The target was a DUF3223 domain-containing protein from Burkholderiales: MTISVDVGEVRFSSKTELTSYLRNLIANYPIGSQVSAADRGFLLRLFDFHPDATRKFSGGITDIEVRLDEYGNKRFHLLRPDGSNEEISWTKCVGNAKAAR

The starting antibody Fv, numbered sequentially along each chain, was: VH: QVQLVETGGGLVQPGGSLRLSCEASEIKLSDYVTTWVRQAPGKGLEWVSLIALTGRTALSDSLKGRFTVSRDNSKNTMNLEMNSLRAGDTAVYYCARTQVEMEGGLFVWGQGTTVTVSS VL: AIQLTQSPSSLSASVGDRVTITCQATHDIYINLNWYQQKPGKAPKLLIYDADILHTGVPSRFSGSGFGTTFTFTISSLQPEDIATYFCHQQNGDTMIFGPGTKVEIK

Predicted complex (target, then binder):
């Protein structure tokens, strides 16, 4: 079953299309780099779908950084004003994404 | 090119112990997530253990307490210590590694070493 | 705990046929599903990772798709060298589960 997904004002025709977009997005960032302002805006709208978004956004978000996890995978990390950070899964966000209207 | 070679397989009696080694060439094992996967005769693949990039080890729940995994960076080897062996541990044991930044697949496999637990 | 099933367990097809193998997960695994080919007497070889990405050097007749709990592996035109057993595999952190395999033969 194919459903359309809106991330902010960007429409994707399927979760597969959104997945492909996100793979390319994260692949283009070196480990340790912060995402562009445009990608940050997009990613924050994507991360609203995360099942634990309320807790993960608590305290505000200053930036998004790409890091390598202990399994060798690139992951987004939310950077907070207090200097803390936390991993956030984009695949969970895609999984929990709502059908577009 | 062969990057991973398993050794140490053989015939062992039930209750016995055996140590397998996976030696890497042309790569440093510490740069990768490395795993042991086994395959009983005529059966499918079963995960045994891994070593994460940080050096943290993990084993399949059913094998904890009998098996341990370690890495010796000076010899560029990953080792599997197997104790209290049972007939059900009879299998080909493969070592494998992921590829950093290329997601979770097991990109490189050794050719395996055979362990037979029999009287 | 996550379990994987595969269907069919075996199949026989002609050269040139389209072959489809299904992998089912008991829980949502998003895109965390890989496919391997194992020829008799050989180690497994990665074909597809993250549901639909073809590993470097793998022929384009192989493909994968799926999201969530149902995943499909396809050989668009079966070749004699594709005789093998095909396994799906899920990895999520320390959790690694393989499907039981599908044996593919040429009739």

All structures and outcomes came from computational assessment of the interface, not from experiment.

The first candidate had heavy-chain isoleucine in place of Ala52, lysine in place of Arg56 and leucine in place of Glu101. Against the starting design, it was predicted to be a far poorer binder. Ala52 had rested on target Glu70, Arg56 had bonded to target Glu70 and Tyr71, and Glu101 had contacted target Ile31, Gly72 and Lys74. No reliable pose emerged to show which change mattered.

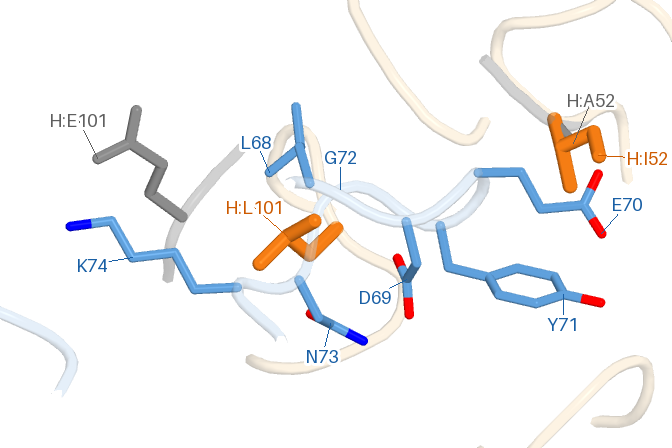
Heavy-chain Leu101 and Ile52 are overlaid on the earlier pose near target Glu70 and Lys74, with old side chains gray, new ones orange and target residues blue. Each close-up shows one of several predicted models, with close polar atoms joined by dashes; the text follows the consensus of the predictions, so the two can differ.

Next came lysine in place of heavy-chain Arg56 with asparagine in place of light-chain Tyr30. Binding was expected to fall sharply relative to the incumbent, still the starting design. Tyr30 had covered target Thr91, Lys92 and Gly95. The new pose was uncertain, but asparagine offers less packing surface, and lysine lacks arginine's branched hydrogen-bonding tip.

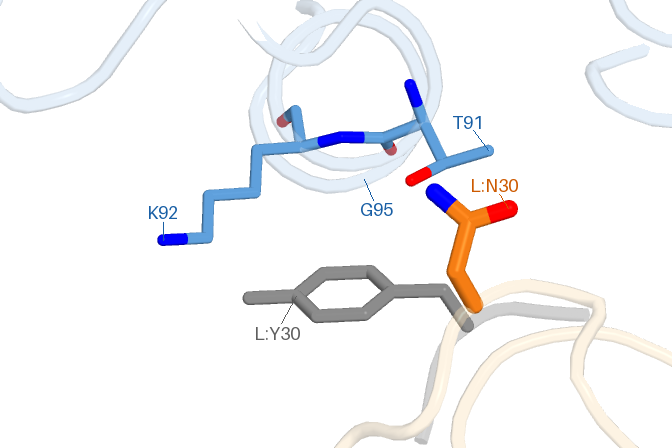
Light-chain Asn30 is overlaid on the earlier pose beside target Thr91, Lys92 and Gly95.

Light-chain tyrosine in place of Gly93 and isoleucine in place of Asp94 came out far behind the incumbent in the predictions. In CDR-L3, Gly93 had grazed target Tyr71 and Asp94 had hydrogen-bonded to it. Isoleucine's side chain cannot make that bond, though without a dependable pose the cause stayed open.

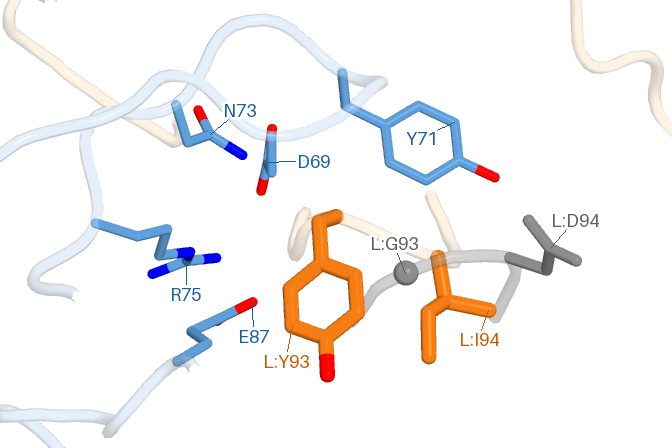
Light-chain Tyr93 and Ile94 appear with target Tyr71, Asn73 and Arg75.

Heavy-chain alanine in place of Val33 and phenylalanine in place of Val100, with lysine in place of light-chain Tyr30, made predicted binding much weaker. The valines had lain against target Tyr71 and Leu68, respectively. All three changes altered packing residues, and the complex could not be modelled with confidence.

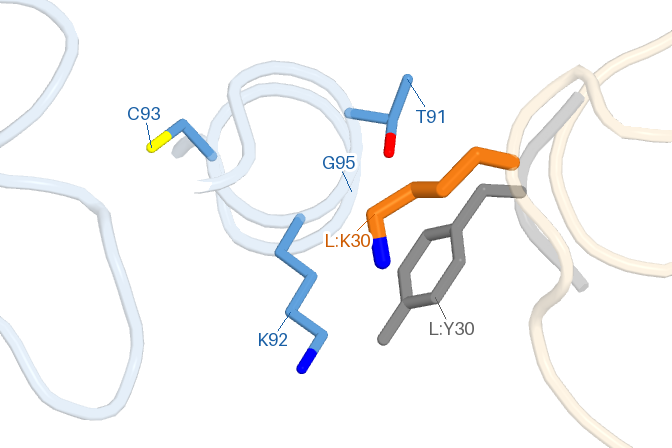
Light-chain Lys30 is superimposed on the earlier pose near target Thr91, Lys92 and Gly95.

Heavy-chain tyrosine in place of Ala52 and asparagine in place of Leu53, plus glutamate in place of light-chain Ile31, were predicted to leave a much poorer binder. Both heavy-chain residues had touched target Glu70, while Ile31 had met target Thr19 and Thr91. Crowding or lost hydrophobic packing was plausible, but no trustworthy pose supported either.

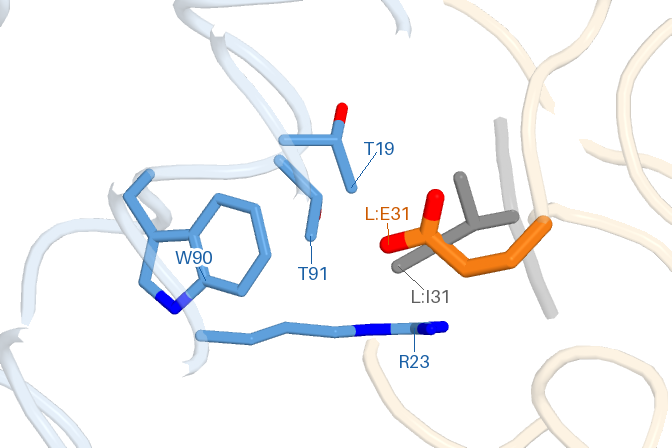
Light-chain Glu31 is shown with target Thr19, Arg23, Trp90 and Thr91.

With phenylalanine in place of light-chain Asp52 alone, binding was expected to drop steeply. This CDR-L2 residue traded a salt bridge with target Arg23 for packing against target Thr19. Light-chain Asp50 also lost its backbone hydrogen bond to Arg23, and heavy-chain Glu101 its packing against target Lys74. The ring apparently could not compensate for the charge pair.

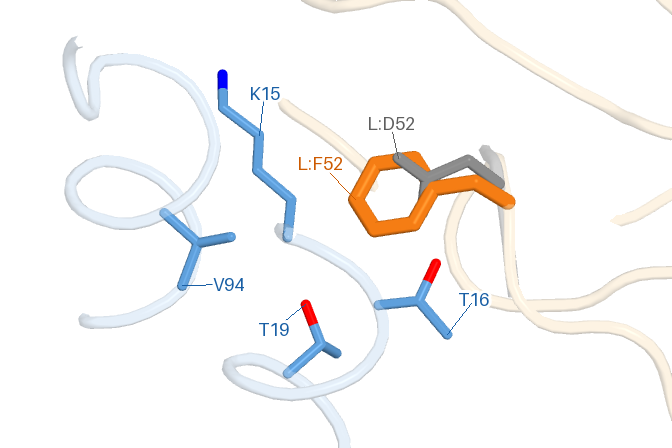
Light-chain Phe52 appears near target Thr19, with the old binder overlaid on the new pose.

Isoleucine in place of heavy-chain Leu53 and alanine in place of light-chain Asp94 were predicted to trail the incumbent. Leu53 had made a backbone-to-backbone hydrogen bond with target Glu70, and Asp94 had bonded to target Tyr71. Neither replacement held a steady contact, and heavy-chain Val100 lost target Leu68, suggesting a looser grip on this loop.

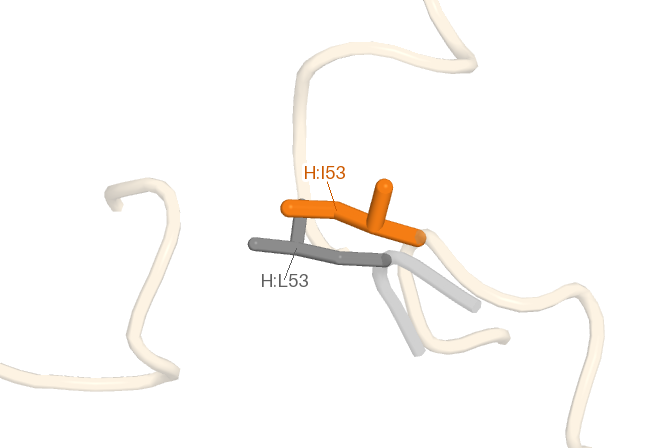
Heavy-chain Ile53 is shown with the old binder overlaid and no target residue near enough to draw.

Heavy-chain leucine in place of Arg56 and arginine in place of Glu103 made computed binding far weaker. The original residues had formed salt bridges with target Glu70 and Arg75, respectively. No convincing pose was found, but one change removed a complementary charge and the other probably introduced repulsion.

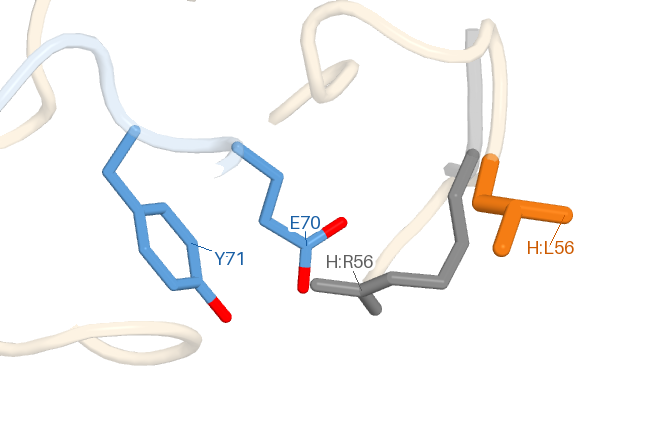
Heavy-chain Leu56 is laid onto the earlier pose beside target Glu70 and Tyr71.

Light-chain phenylalanine in place of Asp52, now with methionine in place of Gly93, was predicted to give a far poorer binder. The pose was unresolved. Removing the acidic partner of target Arg23 may have sufficed, so methionine's effect near target Tyr71 remained unknown.

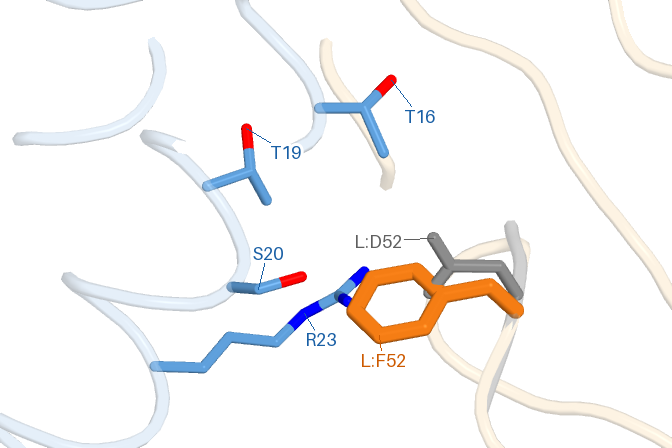
Light-chain Phe52 is laid onto the earlier pose near target Thr19 and Arg23.

With isoleucine in place of heavy-chain Arg56 and glutamate in place of light-chain Asp94, binding was expected to decrease. Both original residues had hydrogen-bonded to target Tyr71. The antibody adopted a different pose in which neither replacement steadily engaged the target, even though glutamate preserved the negative charge.

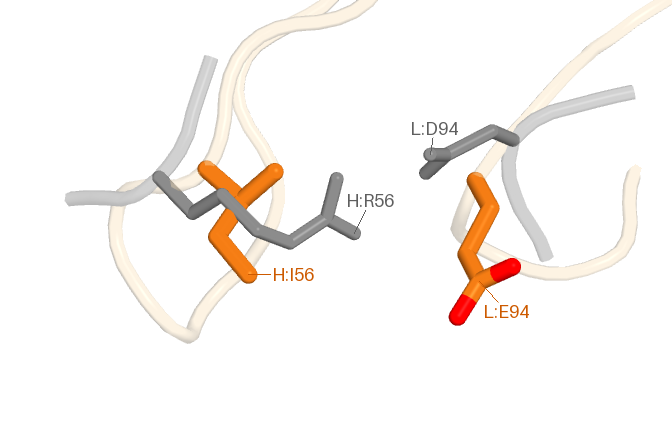
Heavy-chain Ile56 and light-chain Glu94 appear with the old binder overlaid and no target residue within drawing range.

Proline in place of heavy-chain Val100 came out behind the incumbent in the calculations. Valine had packed against target Leu68 from CDR-H3, whereas proline only brushed target Gly72. Heavy-chain Leu53 gained contact with target Tyr71, but its neighbours Ala52 and Thr54 lost their packing and hydrogen bond, respectively, with target Glu70. Proline's rigid ring may have disturbed the fit beyond its own site.

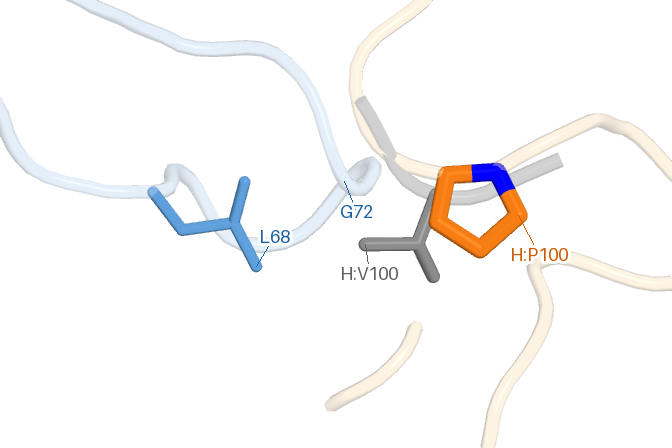
Heavy-chain Pro100 is shown with target Leu68 and Gly72.

Histidine in place of light-chain Asn32 made predicted binding stronger, and this candidate became the incumbent. Asparagine had made no lasting target contact, while histidine just reached target Thr91 from CDR-L1. Heavy-chain Leu53 also gained packing against target Tyr71, but so had it in the proline candidate, so the contacts explained the gain only weakly.

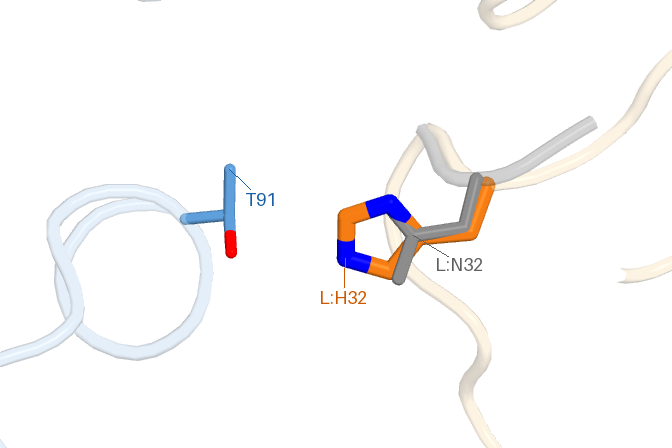
Light-chain His32 is shown beside target Thr91.

Threonine in place of heavy-chain Ala52 and aspartate in place of light-chain Asn92 were predicted to yield a better binder, and both were carried forward. Threonine kept the packing against target Glu70, added a hydrogen bond to it and reached target Tyr71, although heavy-chain Thr54 lost its own bond to Glu70. Light-chain position 92 had no steady contact before or after. The small hydroxyl-bearing side chain was the likelier contributor, but it was never tested alone.

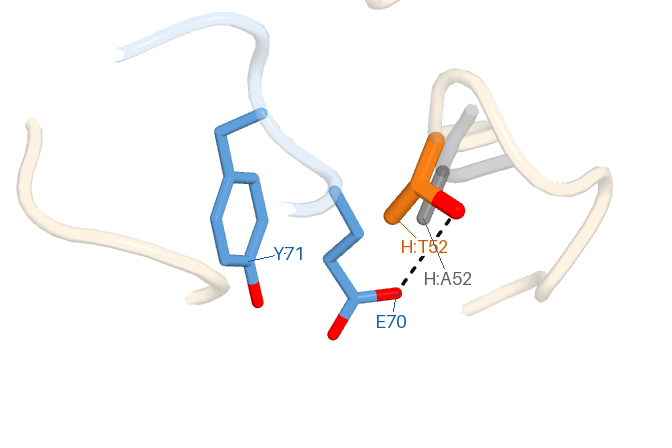
Heavy-chain Thr52 appears with target Glu70 and Tyr71.

With heavy-chain isoleucine in place of Val100 and tryptophan in place of Glu103, plus leucine in place of light-chain Gly93, binding was expected to decline. Ile100 only skimmed target Leu68 and Gly72. Trp103 gained a backbone hydrogen bond to target Asn73 and Leu93 packed against target Tyr71, but the salt bridge from Glu103 to target Arg75 disappeared, perhaps outweighing those additions.

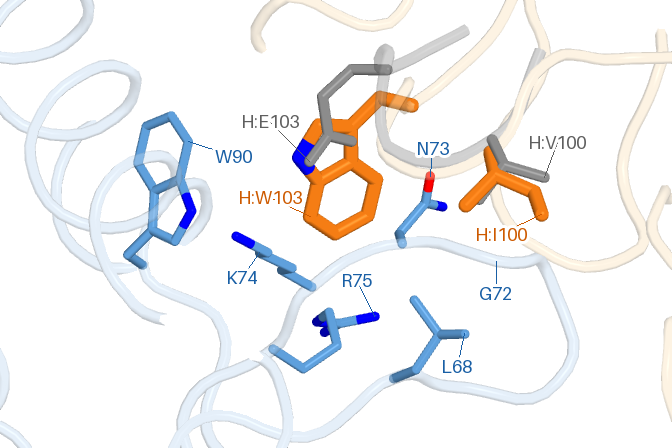
Heavy-chain Trp103 and Ile100 appear with target Leu68, Gly72, Asn73 and Arg75.

Threonine in place of heavy-chain Arg56 was predicted to fall far behind the incumbent. Threonine hydrogen-bonded to target Glu70, as did heavy-chain Thr54, but the salt bridge was gone. Target Tyr71 also lost its hydrogen bonds from Arg56 and light-chain Asp94. This isolated change suggested that neutral hydrogen bonds could not replace arginine's charge and reach.

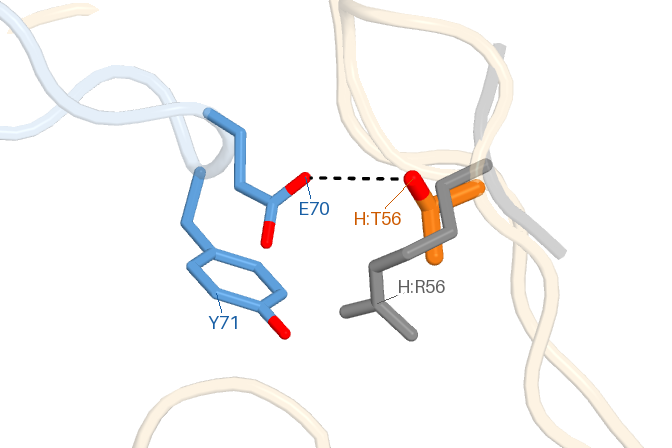
Heavy-chain Thr56 is shown with target Glu70 and Tyr71.

Arginine in place of heavy-chain Leu53, with light-chain threonine in place of Asp50 and valine in place of Ile53, strengthened modelled binding, and all three were kept. Arg53 retained leucine's contacts with target Glu70, Tyr71 and Gly72, and Val53 still leaned on target Arg23. Asp50 had scarcely reached Arg23 in the incumbent, whereas Thr50 made both a backbone hydrogen bond and a further hydrogen bond to it. That was a plausible source of the gain, though the changes were not separated.

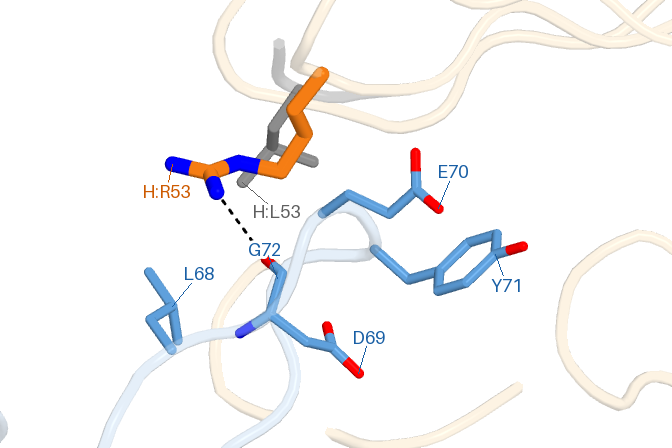
Heavy-chain Arg53 appears alongside target Glu70, Tyr71 and Gly72.

Heavy-chain serine in place of Arg53 and histidine in place of Val100 were predicted to leave a much poorer binder. Serine lost hold of the target's Glu70 loop, and histidine exchanged packing on target Leu68 for a glancing contact with target Glu87. The pose shifted, separating heavy-chain Thr52 from Glu70 and breaking the bond between heavy-chain Arg56 and target Tyr71.

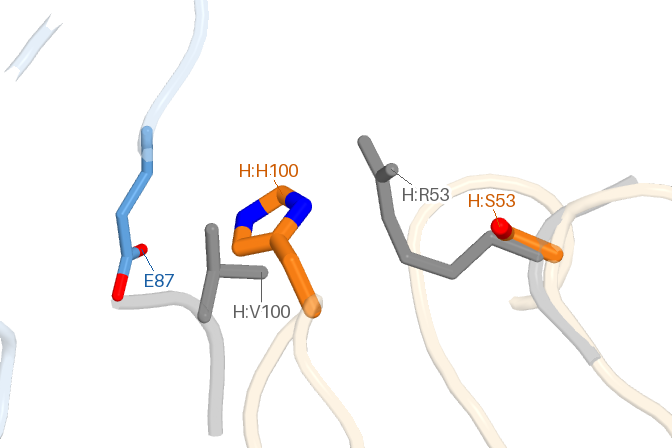
Heavy-chain Ser53 and His100 appear with target Glu87, with the old binder overlaid on the new pose.

The best design combined heavy-chain Thr52 and Arg53 with light-chain His32, Thr50, Val53 and Asp92. It had a confidently modelled interface and was predicted to bind far better than the start: VH: QVQLVETGGGLVQPGGSLRLSCEASEIKLSDYVTTWVRQAPGKGLEWVSLITRTGRTALSDSLKGRFTVSRDNSKNTMNLEMNSLRAGDTAVYYCARTQVEMEGGLFVWGQGTTVTVSS VL: AIQLTQSPSSLSASVGDRVTITCQATHDIYIHLNWYQQKPGKAPKLLIYTADVLHTGVPSRFSGSGFGTTFTFTISSLQPEDIATYFCHQQDGDTMIFGPGTKVEIK

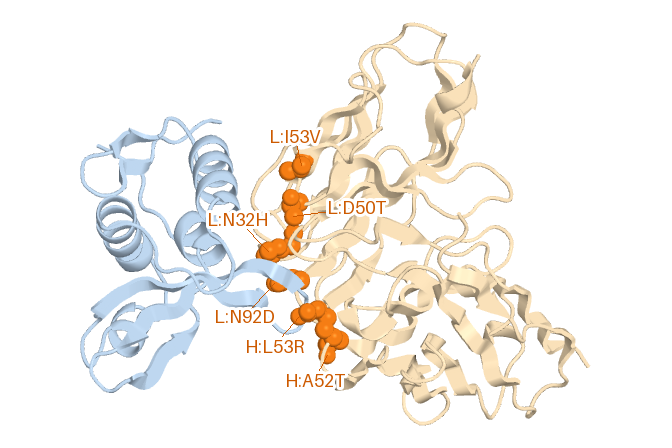
The final complex is shown with the target pale blue, the binder pale orange and side chains that differ from the start as orange spheres.

For this target, the predictions favored complementary charges: heavy-chain Arg56 against target Glu70, light-chain Asp52 against target Arg23 and, on less direct evidence, heavy-chain Glu103 against target Arg75. Beside the first two pairs, the favored combinations placed small hydrogen-bonding threonines at heavy-chain 52 and light-chain 50. Histidine at light-chain 32 was the only change favored on its own.

The preferred designs also kept leucine or arginine at heavy-chain 53, valines at heavy-chain 33 and 100, heavy-chain Glu101 and light-chain Asp94 around the target's Tyr71 loop, with hydrophobic light-chain Tyr30, Ile31 and Phe67 against its helices. The predictions argued against giving up salt bridges for bulk or neutral hydrogen bonds, and against every candidate that replaced heavy-chain Val100 or light-chain Tyr30, Gly93 or Asp94, although most of those changes were tested only in combination.